# A minibinder against a putative Saprospira grandis lipoprotein

The starting design was a 76-residue minibinder against a putative lipoprotein from Saprospira grandis, or possibly one domain of it.

Target sequence: MEFVNLQPLQTNYKVKEGQELRYSFTQHSSVGNTGEFEIVDPCIIEFKEKIVDYKLKIDESAGEIRPTGGDEARATFIFVAKKKGKTKLKIKQLFRGAVIEEYVMKVVVE

Starting binder: QEERGRFYLYLTYRDRERNERVRFYVEANSEEEAERVLRFFERLAERLAERRGAEVEIEVYDERGKLYYERKIEKQ

Computed backbone of the complex, before any changes:
């Protein structure tokens, strides 16, 4: 199964019904860094799930397992192309609740 | 010198309040390290299952990607 990676510098995507579209970003909830999305036509593109990955390491000097960056995580939004058509997907980066960046992606499902 | 292969350990659970899947990932460079991580993951999984009613999965893979250990933990 092939994935389409959504990237800030690429604003146009052609995908097939059933393909997943994935957007990954750094999330650091304790300092208010997170992401949001908006799907203009949810009949064409559907949100499937969010995965949050924490990498831990063994700290041999302290004999414990701990995060490599506090509560910093790699977050991934997963979307599925459900229906032929044309829509937009907006990816938003937030700091303490305020949108600081927005990427608008045009998606054609064929 | 690499004595034992590497191990890749994952703990995964579903956060139903946030509708997201949370994964913890550790690389271990020996069987002893992997056992230490596995004990930590098992304790964490039991706490998550009790406190949140979560279904928790632990997976351990060897360097070649072969599943070495798997456990699913739930309390309800």
């Amino acid at each position: 199964m092939e994935f389409v990676n959504l990237q800030p510098l690429q604003t146009n995507y052609k995908v097939k019904e059933g393909q997943e579209l994935r957007y990954s970003f750094t999330q650091h909830s304790s300092v208010g860094n997170t992401g949001e999305f908006e799907i203009v036509d949810p009949c064409i593109i559907e949100f499937k799930e969010k995965i949050v990955d924490y990498k831990l390491k063994i700290d041999e000097s302290a004999g414990e397992i701990r995060p490599t960056g506090g509560d910093e995580a790699r977050a991934t939004f997963i979307f599925v192309a459900k229906k032929k058509g044309k829509t937009k997907l907006k990816i938003k980066q937030l700091f303490r609740g305020a949108v600081i960046e927005e990427y608008v992606m045009k998606v054609v499902v064929e | 010198q690499e004595e034992r292969g590497r191990f890749y350990l994952y703990l995964t659970y579903r956060d139903r309040e946030r509708n997201e899947r949370v994964r913890f990932y550790v690389e271990a460079n020996s069987e002893e390290e992997a056992e230490r991580v596995l004990r930590f993951f098992e304790r964490l999984a039991e706490r998550l299952a009790e406190r949140r009613g979560a279904e928790v999965e632990i997976e351990v893979y060897d360097e070649r990607g072969k599943l070495y250990y798997e456990r699913k933990i739930e309390k309800q």

The binder's second strand lay alongside a target strand, with R21, R23 and Y25 making backbone hydrogen bonds to target K50, V52, Y54 and L56. Its first helix rested on target I58 and I65.

All structures and binding outcomes here were computed, not measured. Each step changed the reference, meaning the best design up to that point. Residues belong to the binder unless marked as the target's.

## The paired strand and neighboring helix

Step 1 made N19M and E20Q. N19 had grazed target F47 and K50, while E20 lay against target K50 and V52, forming a salt bridge with the lysine. The predicted effect on affinity was beneficial, and this became the reference. Q20 kept the packing without the salt bridge. M19 packed against target F47 and K48 and made a backbone hydrogen bond to K50, plausibly securing this end of the strand.

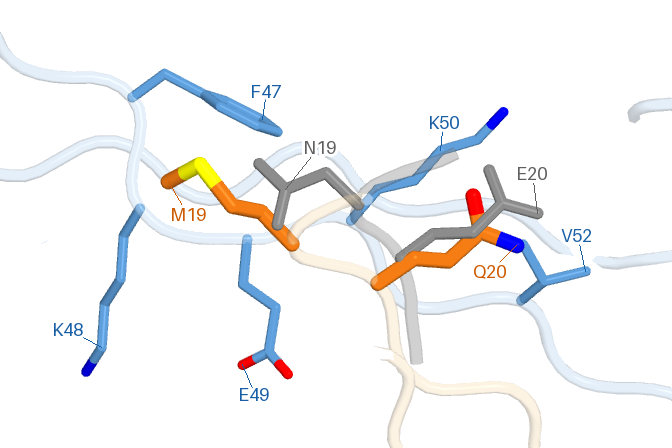
N19M and E20Q near target F47, K48, E49, K50 and V52, with old side chains gray, new ones orange and target residues blue. These views use one predicted model apiece and draw its polar contacts as dashes; the text follows the consensus of the predictions, so the two can differ.

Step 2 combined V22T, F24Y, Y25F and R36F. V22 had touched target Y54, F24 target Y54 and L56, and Y25 target K55 alongside its backbone bonds. R36 barely reached target I58 and E60. Compared with the reference, the variant showed a predicted gain in affinity, and all four changes were kept. The strand contacts persisted, while F36 settled on target G63, E64 and I65. A ring covering that patch may explain the gain, though it was not tested alone.

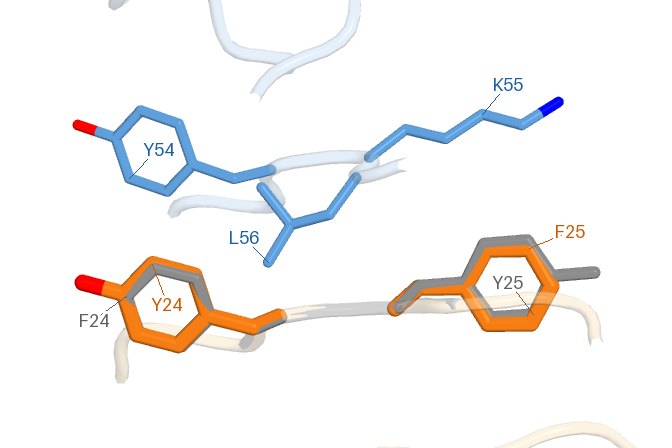
F24Y and Y25F beside target Y54, K55 and L56.

Step 3 tried F40T and D62N. F40 had rested on target I65, and D62 had no steady contact. Afterward, the binder was expected to bind as before, so the reference stayed. T40 still reached target I65 and N62 made no lasting contact, suggesting that position 40 did not need a ring.

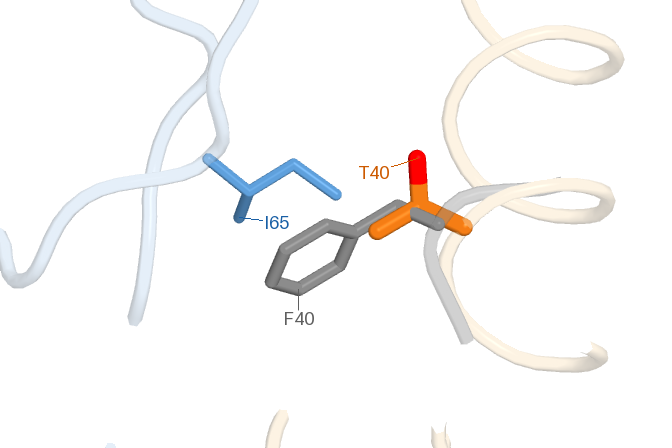
F40T beside target I65.

Step 4 introduced R14H, Y24R, F25W and F40Y. R14 had formed a salt bridge with target E49, while Y24 touched target Y54 and L56, F25 target K55, and F40 target I65. No effect on affinity was expected, and none was kept. H14 lost the salt bridge and R24 lost target Y54, while W25 and Y40 preserved their predecessors' contacts. Both lost interactions seemed dispensable, unless the other changes compensated.

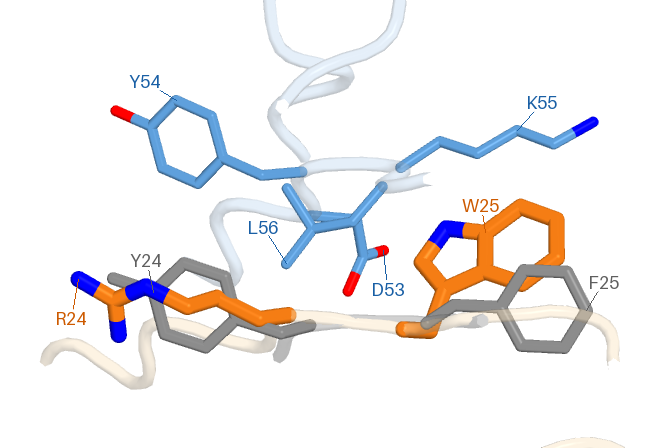
Y24R and F25W near target D53, Y54, K55 and L56.

Step 5 paired T22A with V37Q. T22 had packed against target Y54, and V37 against target I58 and I65. Against the reference, the variant showed a large predicted loss of affinity and was dropped. A22 only brushed target V52 and Y54, Q37 lost target I65, and F36 lost target E64. Thinner strand packing, a polar amide beside the isoleucines, or both could have been responsible.

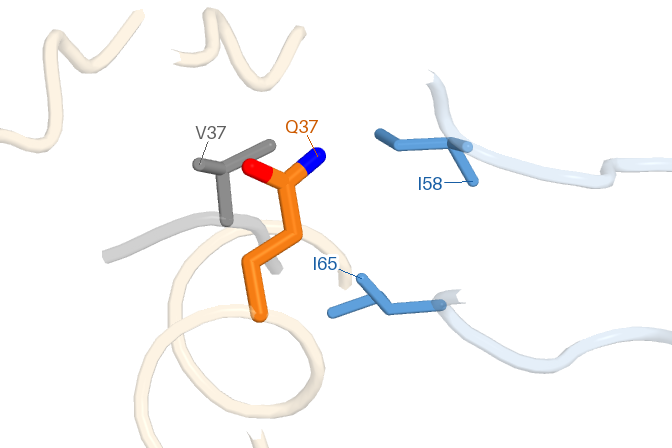
V37Q beside target I58 and I65.

Step 6 made Y24F and E33R. Y24 had lain on target Y54 and L56, and E33 on target I58, near the like-charged target E60. The modelled binder likely bound as before, and the reference stood. F24 kept its contacts, and R33 added a salt bridge to target E60 while retaining I58. Pairing charges with a loop residue may offer little where water competes.

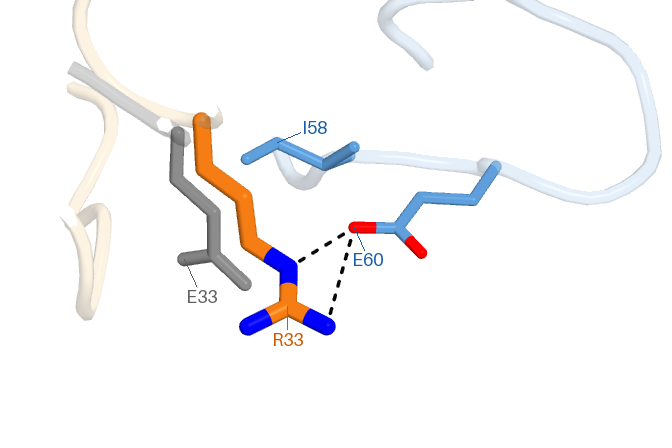
E33R beside target I58 and E60.

Step 7 combined Y10V and V26I. Y10 had no steady target contact, while V26 touched target L56 and I58. The computed effect on affinity was favorable, making this the reference. V10 remained off the interface, but I26 additionally reached target K57 and I65. F41 gained target L56, and F25's packing shifted from target K55 to D53. Isoleucine's extra carbon may have filled the hydrophobic patch better, although Y10V could have helped indirectly.

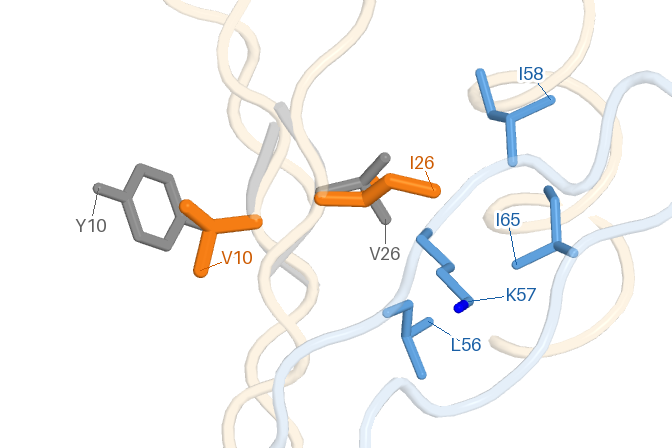
Y10V and V26I, with target L56, K57, I58 and I65.

Step 8 introduced R14K, R23W, Y24F and E27L. R14 and R23 had formed salt bridges with target E49 and D53, respectively. Y24 touched target Y54 and L56, and E27 grazed target I58. Relative to the reference, predicted affinity fell sharply, and the changes were discarded. No reliable bound arrangement emerged, so contacts could not explain the loss. Replacing a charged residue in the middle of the paired strand with tryptophan was one possible cause.

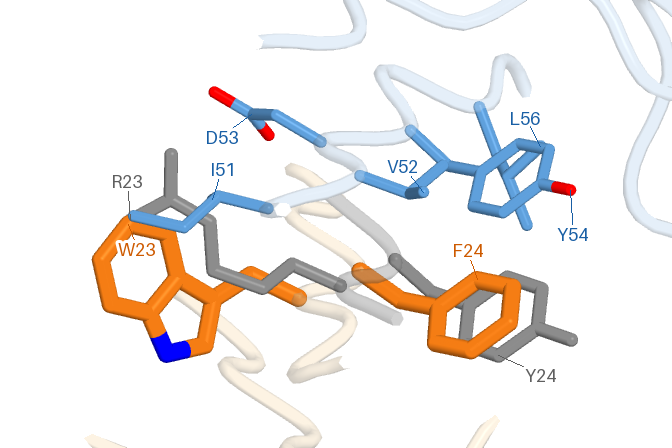
R23W and Y24F near target I51, V52, D53, Y54 and L56.

## The helix facing the target loop

Step 9 tried E33Q and F40T. E33 had touched target I58 near E60, and F40 target I65. With both changes, the binder was expected to bind as before, and neither was kept. Q33 retained target I58 and hydrogen-bonded to E60, while T40 held target I65. The like-charge pairing had apparently cost little.

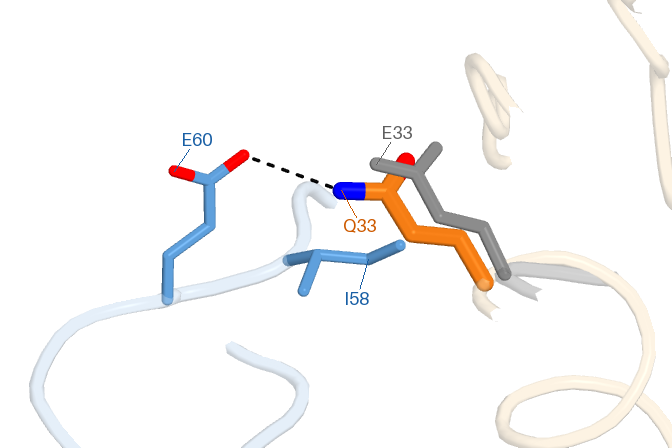
E33Q beside target I58 and E60.

Step 10 paired E33Q with Y13V, replacing the glutamate on target I58 and a tyrosine without steady target contacts. No effect on affinity was predicted, so the reference remained. V13 stayed off the interface, and Q33 touched target I58 without bonding to E60, suggesting that this bond was marginal.

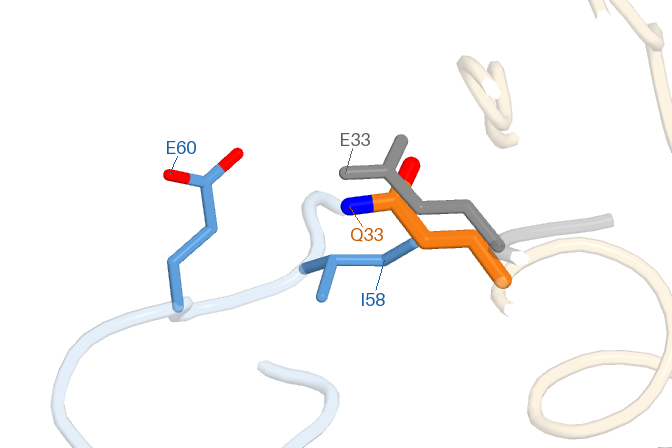
E33Q with target I58 and E60.

Step 11 combined E33Q with L48I. E33 had sat against target I58, whereas L48 had no lasting target contact. Predicted affinity matched the reference, which was retained. Q33 again hydrogen-bonded to target E60, seemingly to no benefit, and I48 stayed out of contact.

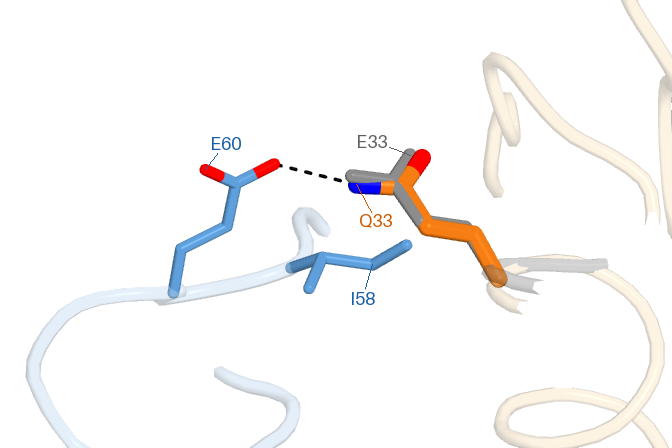
E33Q near target I58 and E60.

## Charged residues and surrounding positions

Step 12 made R14E, R23L, F40L and F41V. The arginines had paired with target E49 and D53, while F40 touched target I65 and F41 target L56. The variant was predicted to bind far more loosely and was dropped. Both salt bridges vanished, although L23 kept its backbone bonds and packing on target D53. L40 spread across target G63, E64 and I65, and V41 moved to I65. R21 lost its packing on target E49 and I51, and I26 lost target K57. Removing positive charge opposite the acids may have hurt, as may shrinking F41.

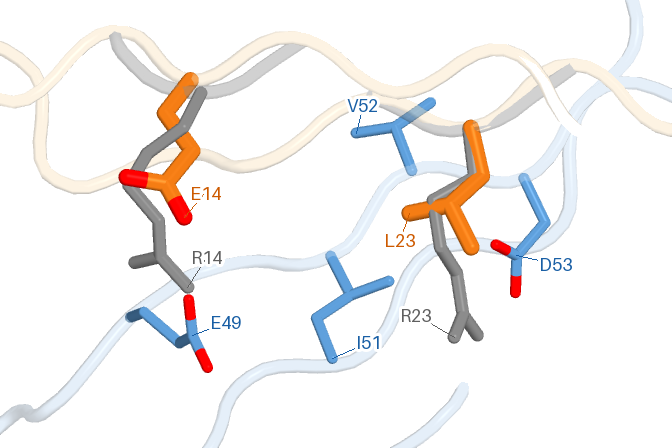
R14E and R23L near target E49, I51, V52 and D53.

Step 13 tried E32R and E33Q. E32 had no steady target contact, and E33 lay on target I58 near E60. No effect on affinity was expected, and the reference stayed. R32 found no partner and Q33 kept target I58, so charge here seemed to matter little.

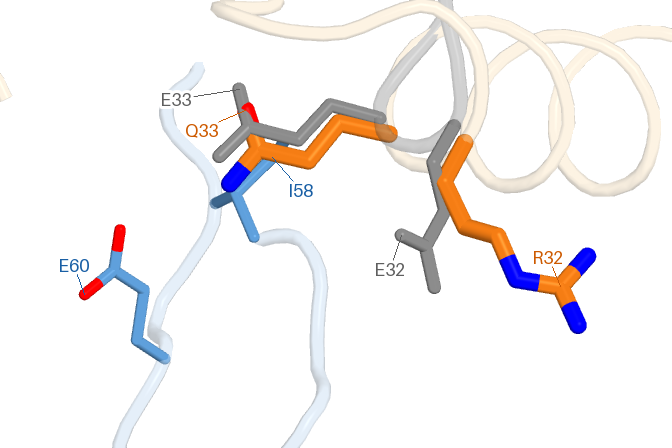
E32R and E33Q, with target I58 and E60.

Step 14 introduced L11M and R52P, at positions without steady target contacts. The variant showed no predicted change in affinity from the reference and was not kept. Neither new residue engaged the target, which probably explains the result.

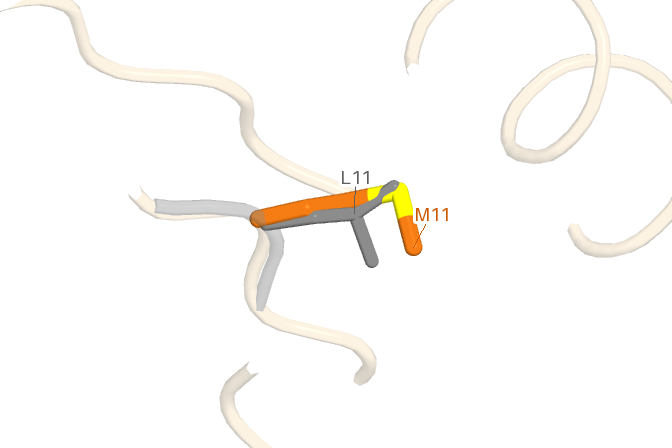
L11M, with no target residue close enough to be drawn.

Step 15 paired Q20E with E33Q. Q20 had touched target K50 and V52, and E33 target I58. The binder was expected to bind as before, leaving the reference in place. E20 kept the packing without regaining its original salt bridge, and Q33 hydrogen-bonded to target E60. This reversal suggested that N19M had supplied the gain in step 1.

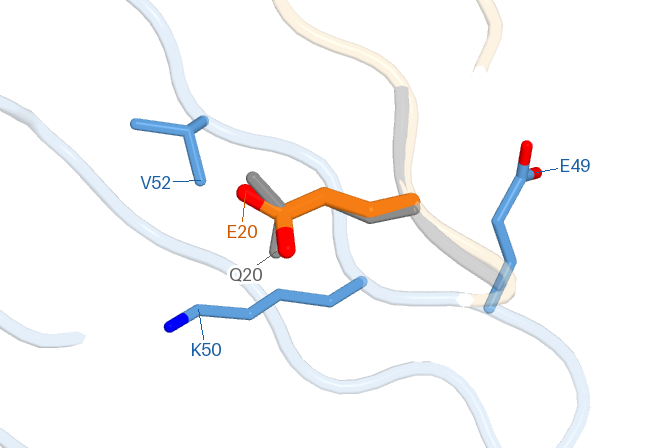
Q20E near target E49, K50 and V52.

Step 16 made R14N and R23M, replacing the arginines paired with target E49 and D53. The predicted effect on affinity was detrimental, and both were discarded. N14 had no steady contact, M23 kept only its backbone bonds, and R21 stopped packing on target E49. Since step 4 had tolerated losing R14's salt bridge, R23M was the likelier cause.

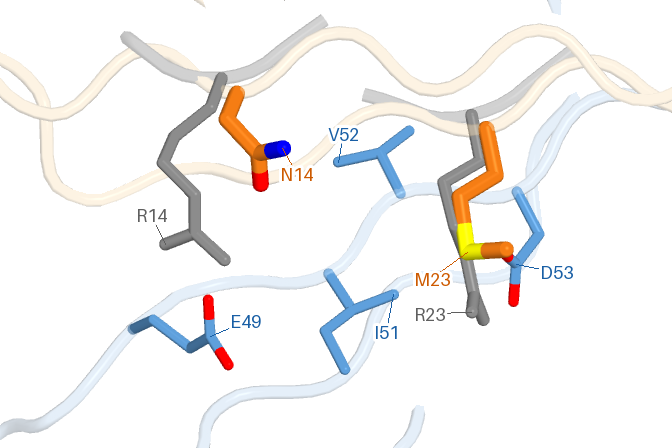
R14N and R23M near target E49, I51, V52 and D53.

Step 17 combined Y24F and E27D. Y24 had rested on target Y54 and L56, and E27 had brushed target I58. Computed affinity was level with the reference, which stood. Both replacements kept those contacts, suggesting again that the tyrosine hydroxyl contributed little.

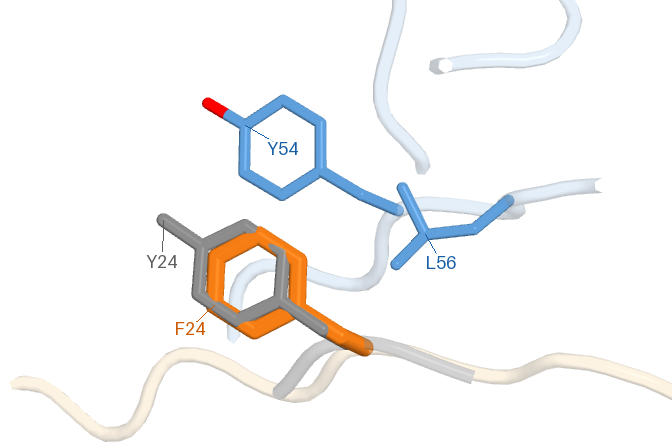
Y24F beside target Y54 and L56.

Step 18 tried R23I and F41W. R23 had formed a salt bridge with target D53 and backbone bonds to V52 and Y54, while F41 touched target L56. The binder was predicted to bind far more loosely, and neither change was kept. No dependable complex was modelled, leaving the cause uncertain. Losing the arginine or crowding the interface with tryptophan could each have contributed.

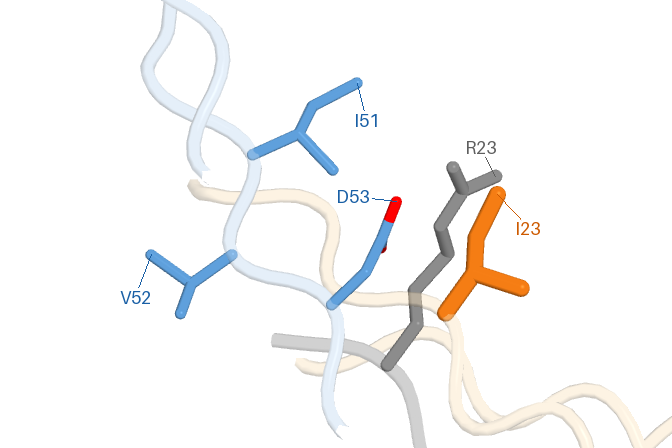
R23I, with the variant laid onto the earlier design's pose, near target I51, V52 and D53.

## The resulting interface

The best design came from step 7 and carried Y10V, N19M, E20Q, V22T, F24Y, Y25F, V26I and R36F. It was predicted to bind far better than the start, with a confidently modelled interface.

Final binder: QEERGRFYLVLTYRDRERMQRTRYFIEANSEEEAEFVLRFFERLAERLAERRGAEVEIEVYDERGKLYYERKIEKQ

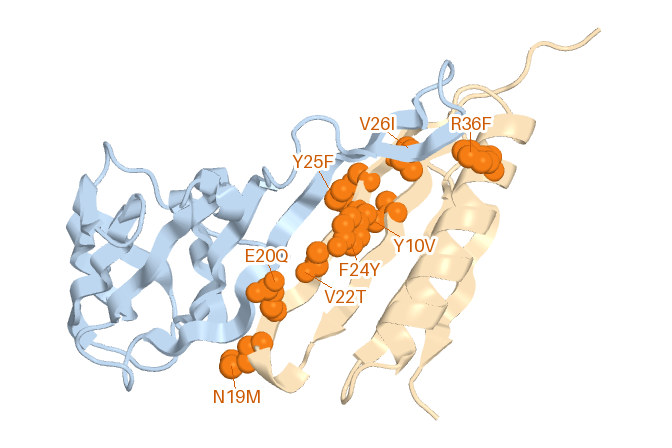
The final complex, with the target pale blue, the binder pale orange and side chains differing from the start as orange spheres.

The predictions favored a strand paired through its backbone with target K50 to L56, with methionine at 19 reaching target F47 and K48. They also favored hydrophobic cover for target L56, I58 and I65, supplied by I26, F36, V37 and F41. Arginine at 23, opposite target D53, looked worth preserving: every variant replacing it fared worse, although each carried other changes too.

Positions 20, 24, 25, 33 and 40 tolerated alternatives, and forming a salt bridge or hydrogen bond to target E60 brought no predicted benefit. The predictions argued against a hydrophobic residue at 23 and against combining alanine at 22 with glutamine at 37. More tentatively, they discouraged making F41 much smaller or larger.